User: The target is a pyridoxamine 5'-phosphate oxidase family protein.

Target sequence: MDLRDYFESTEGIGVLGTADAEGKVDLAIYARPHVVDDESVALIMSDRTSHDNIAANPHAAYLFVEAGKGYKGKRLYLTRTHEETDPERIEAVRRRSRKGHDRGDAPKFLVHFKVDNVRSLVGD

Starting nanobody, numbered sequentially along the chain: DVQLVESGGGLVQPGGSLRLSCAASGFISSILVMGWFRQAPGKEREFIGAIGWKVDLTYYAISERGRFTISRDNSKNTLYLQMNSLRPEDTAVYYCAAVEEVEEELSDPDNFDYWGQGTLVTVSS

Structure prediction before any mutation:
Amino acid sequence: MDLRDYFESTEGIGVLGTADAEGKVDLAIYARPHVVDDESVALIMSDRTSHDNIAANPHAAYLFVEAGKGYKGKRLYLTRTHEETDPERIEAVRRRSRKGHDRGDAPKFLVHFKVDNVRSLVGD
Amino acid sequence: DVQLVESGGGLVQPGGSLRLSCAASGFISSILVMGWFRQAPGKEREFIGAIGWKVDLTYYAISERGRFTISRDNSKNTLYLQMNSLRPEDTAVYYCAAVEEVEEELSDPDNFDYWGQGTLVTVSS
Repeated sequence: MDLRDYFESTEGIGVLGTADAEGKVDLAIYARPHVVDDESVALIMSDRTSHDNIAANPHAAYLFVEAGKGYKGKRLYLTRTHEETDPERIEAVRRRSRKGHDRGDAPKFLVHFKVDNVRSLVGD
Repeated sequence: DVQLVESGGGLVQPGGSLRLSCAASGFISSILVMGWFRQAPGKEREFIGAIGWKVDLTYYAISERGRFTISRDNSKNTLYLQMNSLRPEDTAVYYCAAVEEVEEELSDPDNFDYWGQGTLVTVSS
């Protein structure tokens, strides 16, 4: 199953690991990535620690745990390439419509990553 | 069409404990994660932590480590927040929330589709 089919058909929880310029690590729970092509993914990020970190240090890791029994999933090793800030572009990428009002005007970013490597959740 | 109702808030002295409950009803089979937020007067809504409903995951904001415990009882469709060693700065309205699919960083309230009405916790001597 290619990476796009995998993330579009598989429920689960993802964790994004980032670090600042000094290597201070942060972990946050993130959406399934949006696969752009065979070697790139994108995540919608808010103006928070993960985004600050990736601006200073482009390397990230994404750990995905599939819903259900067992320890199944993937680890993606990522390098930031560029970002988009157009609200219409960001809304076009979302998988679901929002149910409530947008309560904040905090900036959102569609951050693109090169996929450097993919490993299984457990092993390797 | 998920409904969330918090309960268990009230007045407590510093150092005391409270257990908050959040009863979920409706189409709860679609929920991936549930979480707790709080909002003190004049401040932004603050993420406390979350628990997976379909995955085995519990995640806390770093500032709440050690004093608060999130748990669930799926037989009652209920989320819990156990708060110990309460301090005046814990005074806030506490909200439970649920998300069917994470689209952004989980601690961002914009992720959450469903919200309870809130329950007030007041910590004062």

Advisor: All structures and binding effects here are computed predictions; none is measured in a laboratory.

User: In the first round, is V99Y in CDR3 harmful or helpful?

Advisor: Very harmful, the prediction says. The binder's Val99 only grazes target Arg96, and with tyrosine there is no reliable bound arrangement. A large ring may crowd the loop.

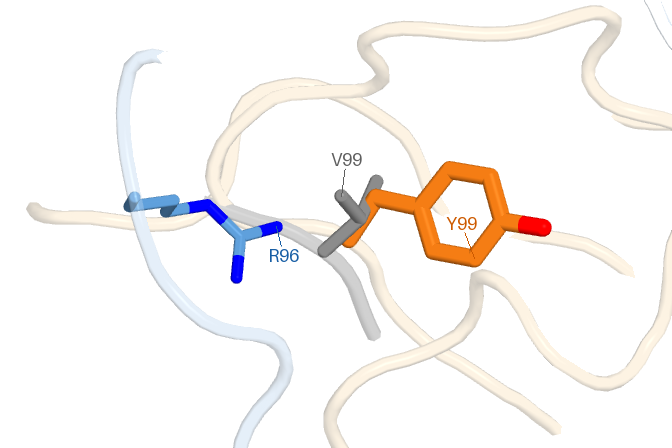
V99Y near target Arg96, with the old side chain gray, the new one orange and the target blue. In every panel, a dashed line is a polar contact in that particular model; some don't hold up in repeat predictions, and the text doesn't count them.

User: Which direction does binding move with E104N in CDR3?

Advisor: Nowhere; predicted binding stays about flat. The binder's Glu104 forms salt bridges with target Arg94 and Lys108. Asparagine gives these up, stays against target Ile44 and hydrogen-bonds to target Ser46, which may compensate. The working design keeps Glu104.

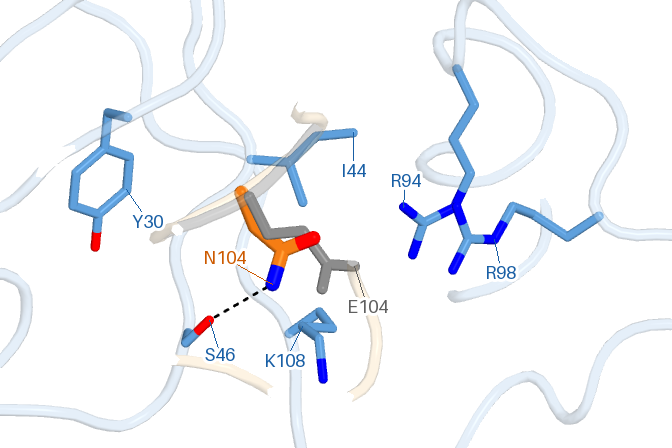
E104N with target Ile44, Ser46, Arg94 and Lys108.

User: True or false: relative to the working design, E101F in CDR3 would favor binding.

Advisor: False; it is predicted to disfavor binding. The binder's Glu101 forms a salt bridge with target Arg32, rests against Arg95 and makes a backbone hydrogen bond to Arg96. The variant cannot be placed with confidence, perhaps because phenylalanine offers these arginines no opposite charge.

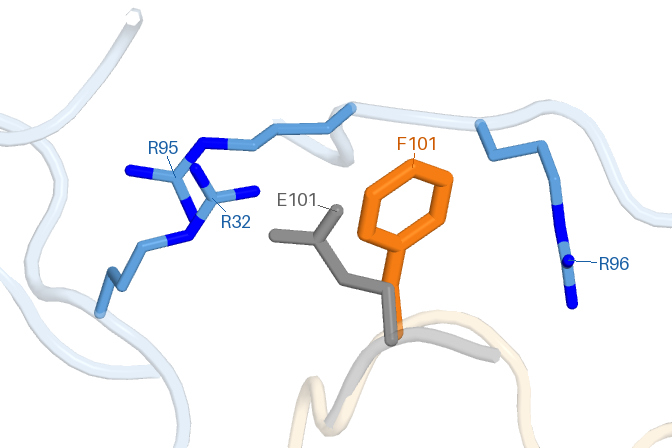
E101F with target Arg32, Arg95 and Arg96.

User: Rate D113E in CDR3: helps, hurts, or neutral?

Advisor: Neutral, as modelled, so it is not kept. The binder's Asp113 forms a salt bridge with target Arg96, and glutamate preserves it while also leaning on that arginine. Either length of acid seems to fit.

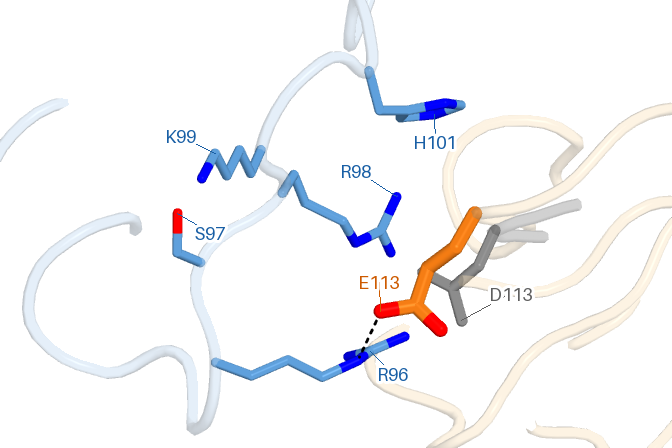
D113E beside target Arg96, Ser97, Arg98 and Lys99.

User: Estimate whether E101R improves, impairs, or maintains binding.

Advisor: It likely impairs binding, by the prediction. No dependable complex emerges. Where the binder's glutamate pairs with target Arg32, arginine would bring a like charge, so repulsion is plausible.

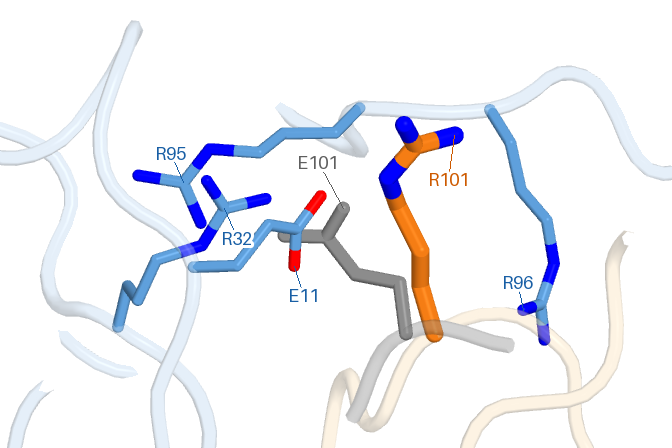
E101R with target Glu11, Arg32, Arg95 and Arg96.

User: Is E101G harmful or helpful?

Advisor: Harmful, apparently, with a large predicted loss and no clear binding mode. Like the other replacements, glycine removes the acid facing target Arg32. It may also loosen CDR3, which could explain the steeper drop.

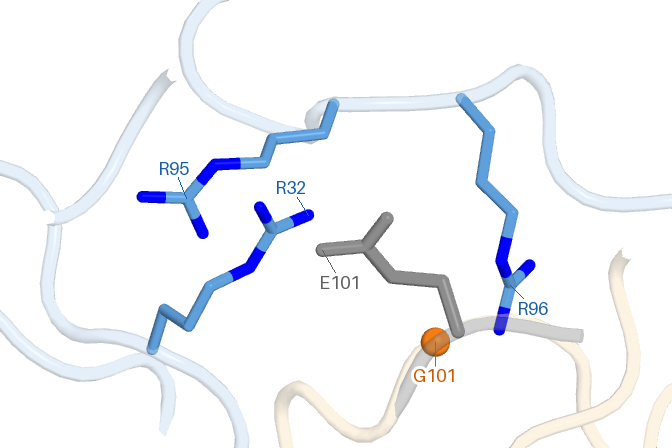
E101G with target Arg32, Arg95 and Arg96.

User: Which direction does binding move with E103K in CDR3?

Advisor: Upward in the prediction, and E103K joins the working design. The binder's Glu103 lies against target Arg94 and Arg96 and hydrogen-bonds to the Arg95 backbone, whereas lysine touches target Ser97.

Elsewhere, binder Glu104 gains a backbone hydrogen bond with target Ala31, and binder Leu32 and Lys54 settle against target Glu11. Losses include the salt bridge from binder Asp110 to target Lys108. Charge alone argues against lysine among arginines, so the benefit may come from this wider rearrangement.

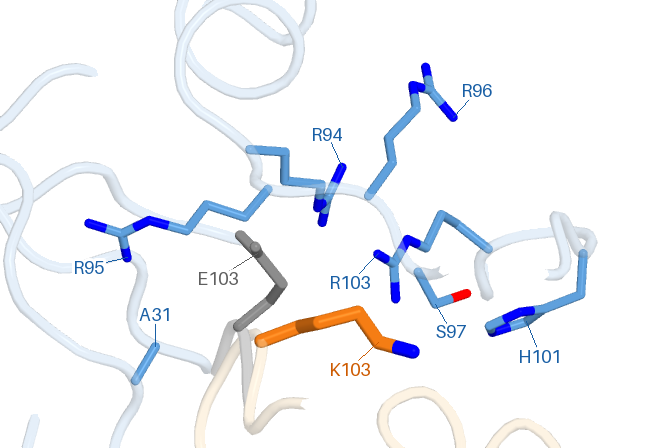
E103K with target Arg94, Arg95, Arg96 and Ser97.

User: True or false: L32T in CDR1 would favor binding.

Advisor: False; predicted binding is essentially unaffected. The binder's Leu32 covers target Glu11, Gly12 and Ile13, while threonine makes no lasting contact. New contacts from binder Glu100 to target Ser97 and Arg98 may offset the loss. Leu32 stays.

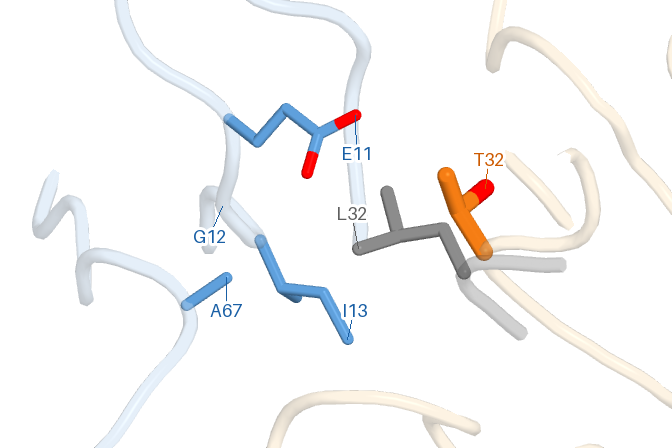
L32T with target Glu11, Gly12 and Ile13.

User: Rate E105P in CDR3: helps, hurts, or neutral?

Advisor: Hurts badly, as computed. The binder's Glu105 sits against target Ala28 and Tyr30 and forms a salt bridge with Arg48. The variant has no trustworthy placement. Proline removes the charge and restricts the backbone, and either could be responsible.

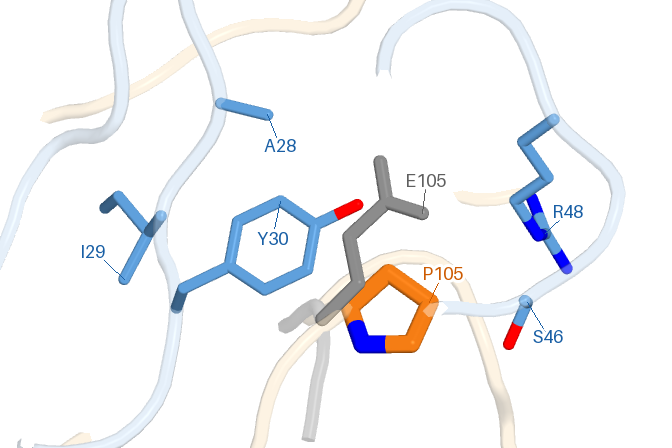
E105P laid onto the earlier design's pose, with target Ala28, Tyr30 and Arg48.

User: Estimate whether L57E in CDR2 improves, impairs, or maintains binding.

Advisor: It is expected to impair binding severely. The binder's Leu57 just brushes target Ile13, Val15 and Ile29, and glutamate leaves the complex uncertain. A charge beside this hydrophobic patch would probably shed water without finding a partner.

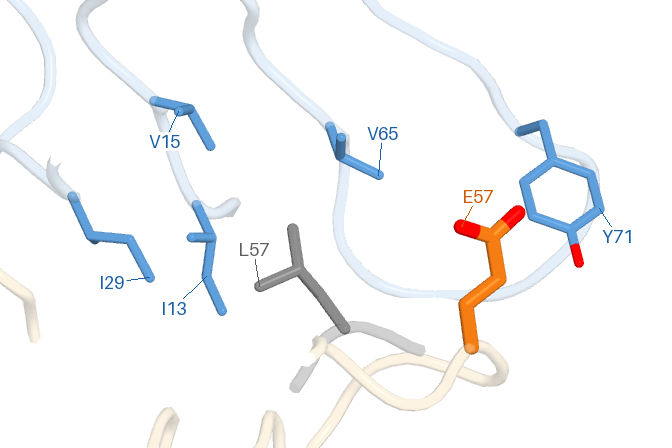
L57E laid onto the earlier design's pose, with target Ile13, Val15 and Ile29.

User: Is V99S harmful or helpful?

Advisor: Helpful, going by the prediction, so the working design now carries E103K and V99S. Neither valine nor serine holds a steady contact with the target, and elsewhere contacts are only lost, so they do not explain the gain. Given the tyrosine result, a small residue here may suit the loop's shape.

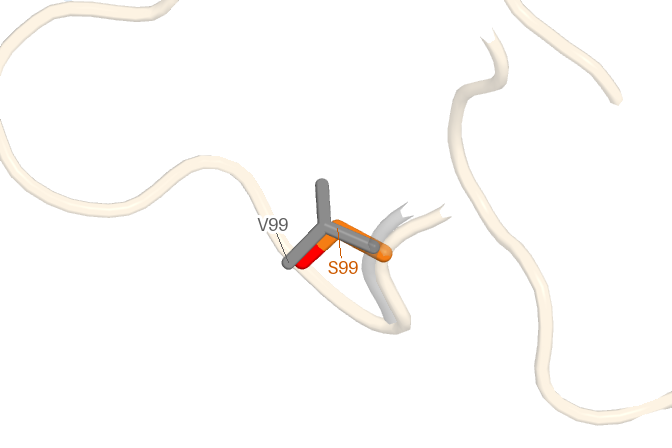
V99S, with no target residue close enough to draw.

User: Which direction does binding move with L32V?

Advisor: Sharply downward in the prediction. The binder's Leu32 lies along target Glu11, Gly12 and Ile13, and with valine no convincing complex forms. Shorter reach is an insufficient explanation, since similarly sized threonine is tolerated, albeit before V99S. The cause is unclear.

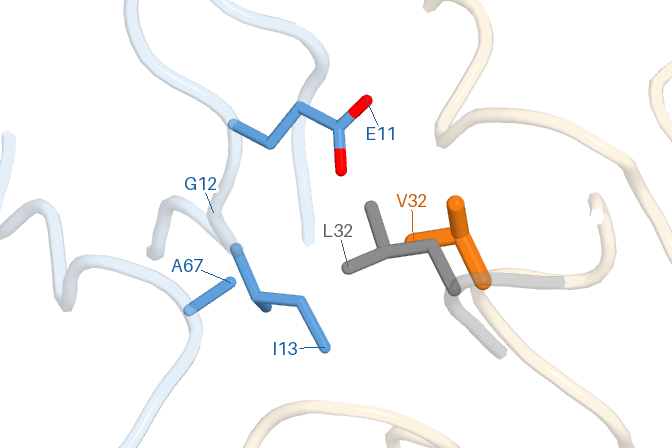
L32V with target Glu11, Gly12 and Ile13.

User: True or false: Y59T in CDR2 would favor binding.

Advisor: False; it would strongly disfavor modelled binding. The binder's Tyr59 spans target Ala28 and Ile29, while threonine reaches only Ile29. Binder Leu32 also loses target Gly12, and binder Lys54 loses target Ala67. The broad ring probably helps seat the nanobody on this strand.

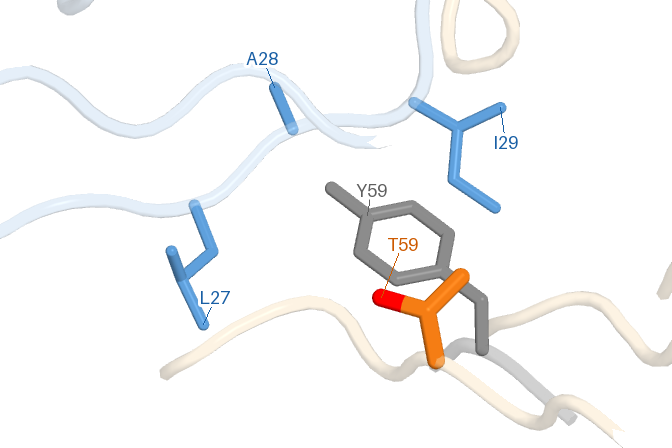
Y59T with target Leu27, Ala28 and Ile29.

User: Rate K54Y in CDR2: helps, hurts, or neutral?

Advisor: Hurts, by a wide predicted margin. The binder's Lys54 forms a salt bridge with target Glu11, touches Ala67 and shares a backbone hydrogen bond with Gly68. The variant's position on the target is unresolved. Lost charge pairing is a likely cause, though the ring's bulk may contribute.

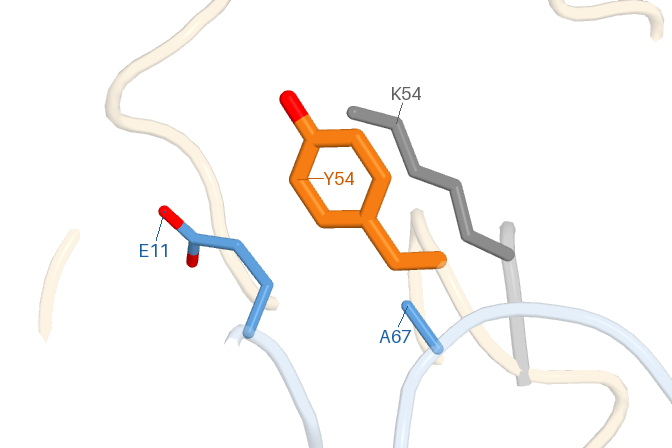
K54Y with target Glu11 and Ala67.

User: Estimate whether F112L in CDR3 improves, impairs, or maintains binding.

Advisor: It likely improves binding, as computed, and enters the working design. Neither side chain touches the target consistently. However, binder Val33 and Leu57 regain contact with target Ile13, and binder Tyr59 hydrogen-bonds to the backbone of target Leu27, while binder Lys54 leaves target Ala67. The effect looks indirect, perhaps through how the loops settle around a smaller residue.

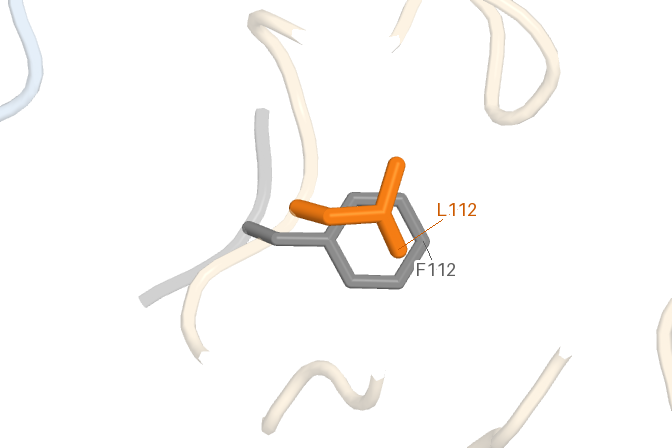
F112L, with no target residue close enough to draw.

User: Is G52R in CDR2 harmful or helpful?

Advisor: Harmful, with a steep predicted decline in this round. The binder's Gly52 sits at the edge of contact with target Ile13, and arginine yields no credible docking. There is probably little room for a long, charged side chain.

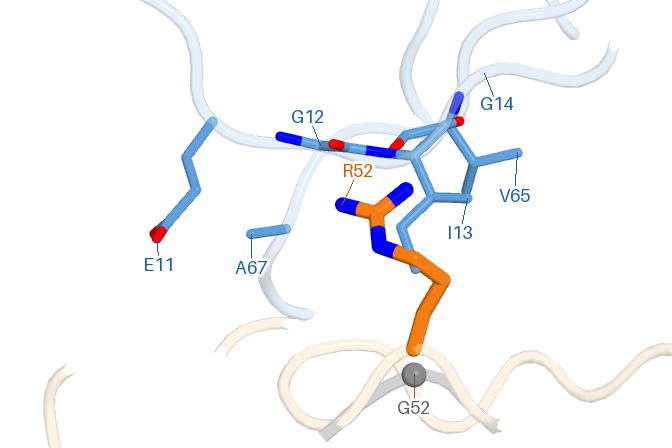
G52R laid onto the earlier design's pose, with target Ile13, Val65 and Ala67.

User: Which design is best overall?

Advisor: The one carrying V99S, E103K and F112L. It is predicted to bind far better than the start, with a confidently modelled interface.

Final sequence: DVQLVESGGGLVQPGGSLRLSCAASGFISSILVMGWFRQAPGKEREFIGAIGWKVDLTYYAISERGRFTISRDNSKNTLYLQMNSLRPEDTAVYYCAASEEVKEELSDPDNLDYWGQGTLVTVSS

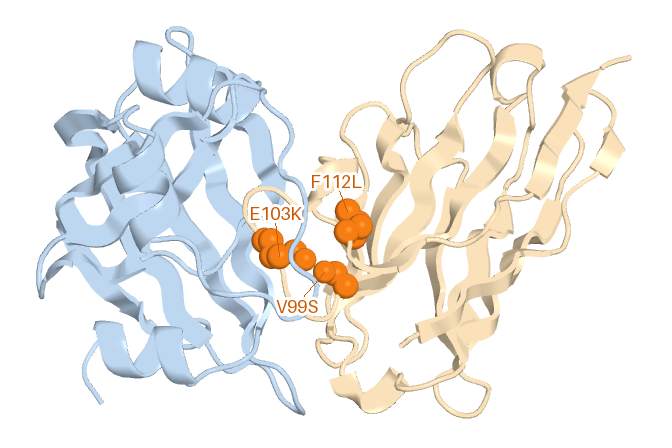
The final complex, with the target pale blue, the binder pale orange and the side chains changed by V99S, E103K and F112L as orange spheres.

User: What does this target want from a binder?

Advisor: The predictions favor CDR3 acids facing the target's basic residues: binder Glu100 with target Arg98, Glu101 with Arg32, Glu105 with Arg48, and Glu104 with Arg94, Arg103 and Lys108. The case is best supported at binder position 101. Position 104 tolerates asparagine in the starting design, and 103 does better with lysine despite ending near target Arg103.

They also favor nonpolar cover for target Ile13, from binder Leu32, Val33, Val55 and Leu57, and for target Ile29, from binder Val102, Leu106 and the ring of Tyr59. Binder Lys54 supplies a positive partner for target Glu11, and binder Glu104 and Leu106 bond backbone to backbone with target Ala31 and Ile29. Away from direct contact, the smaller Ser99 and Leu112 are preferred in the binder.

The predictions argue against removing the binder's charge at 54 or 101, adding bulk at 52 or 99, shrinking Tyr59 to threonine, and placing an acid at 57, proline at 105 or valine at 32.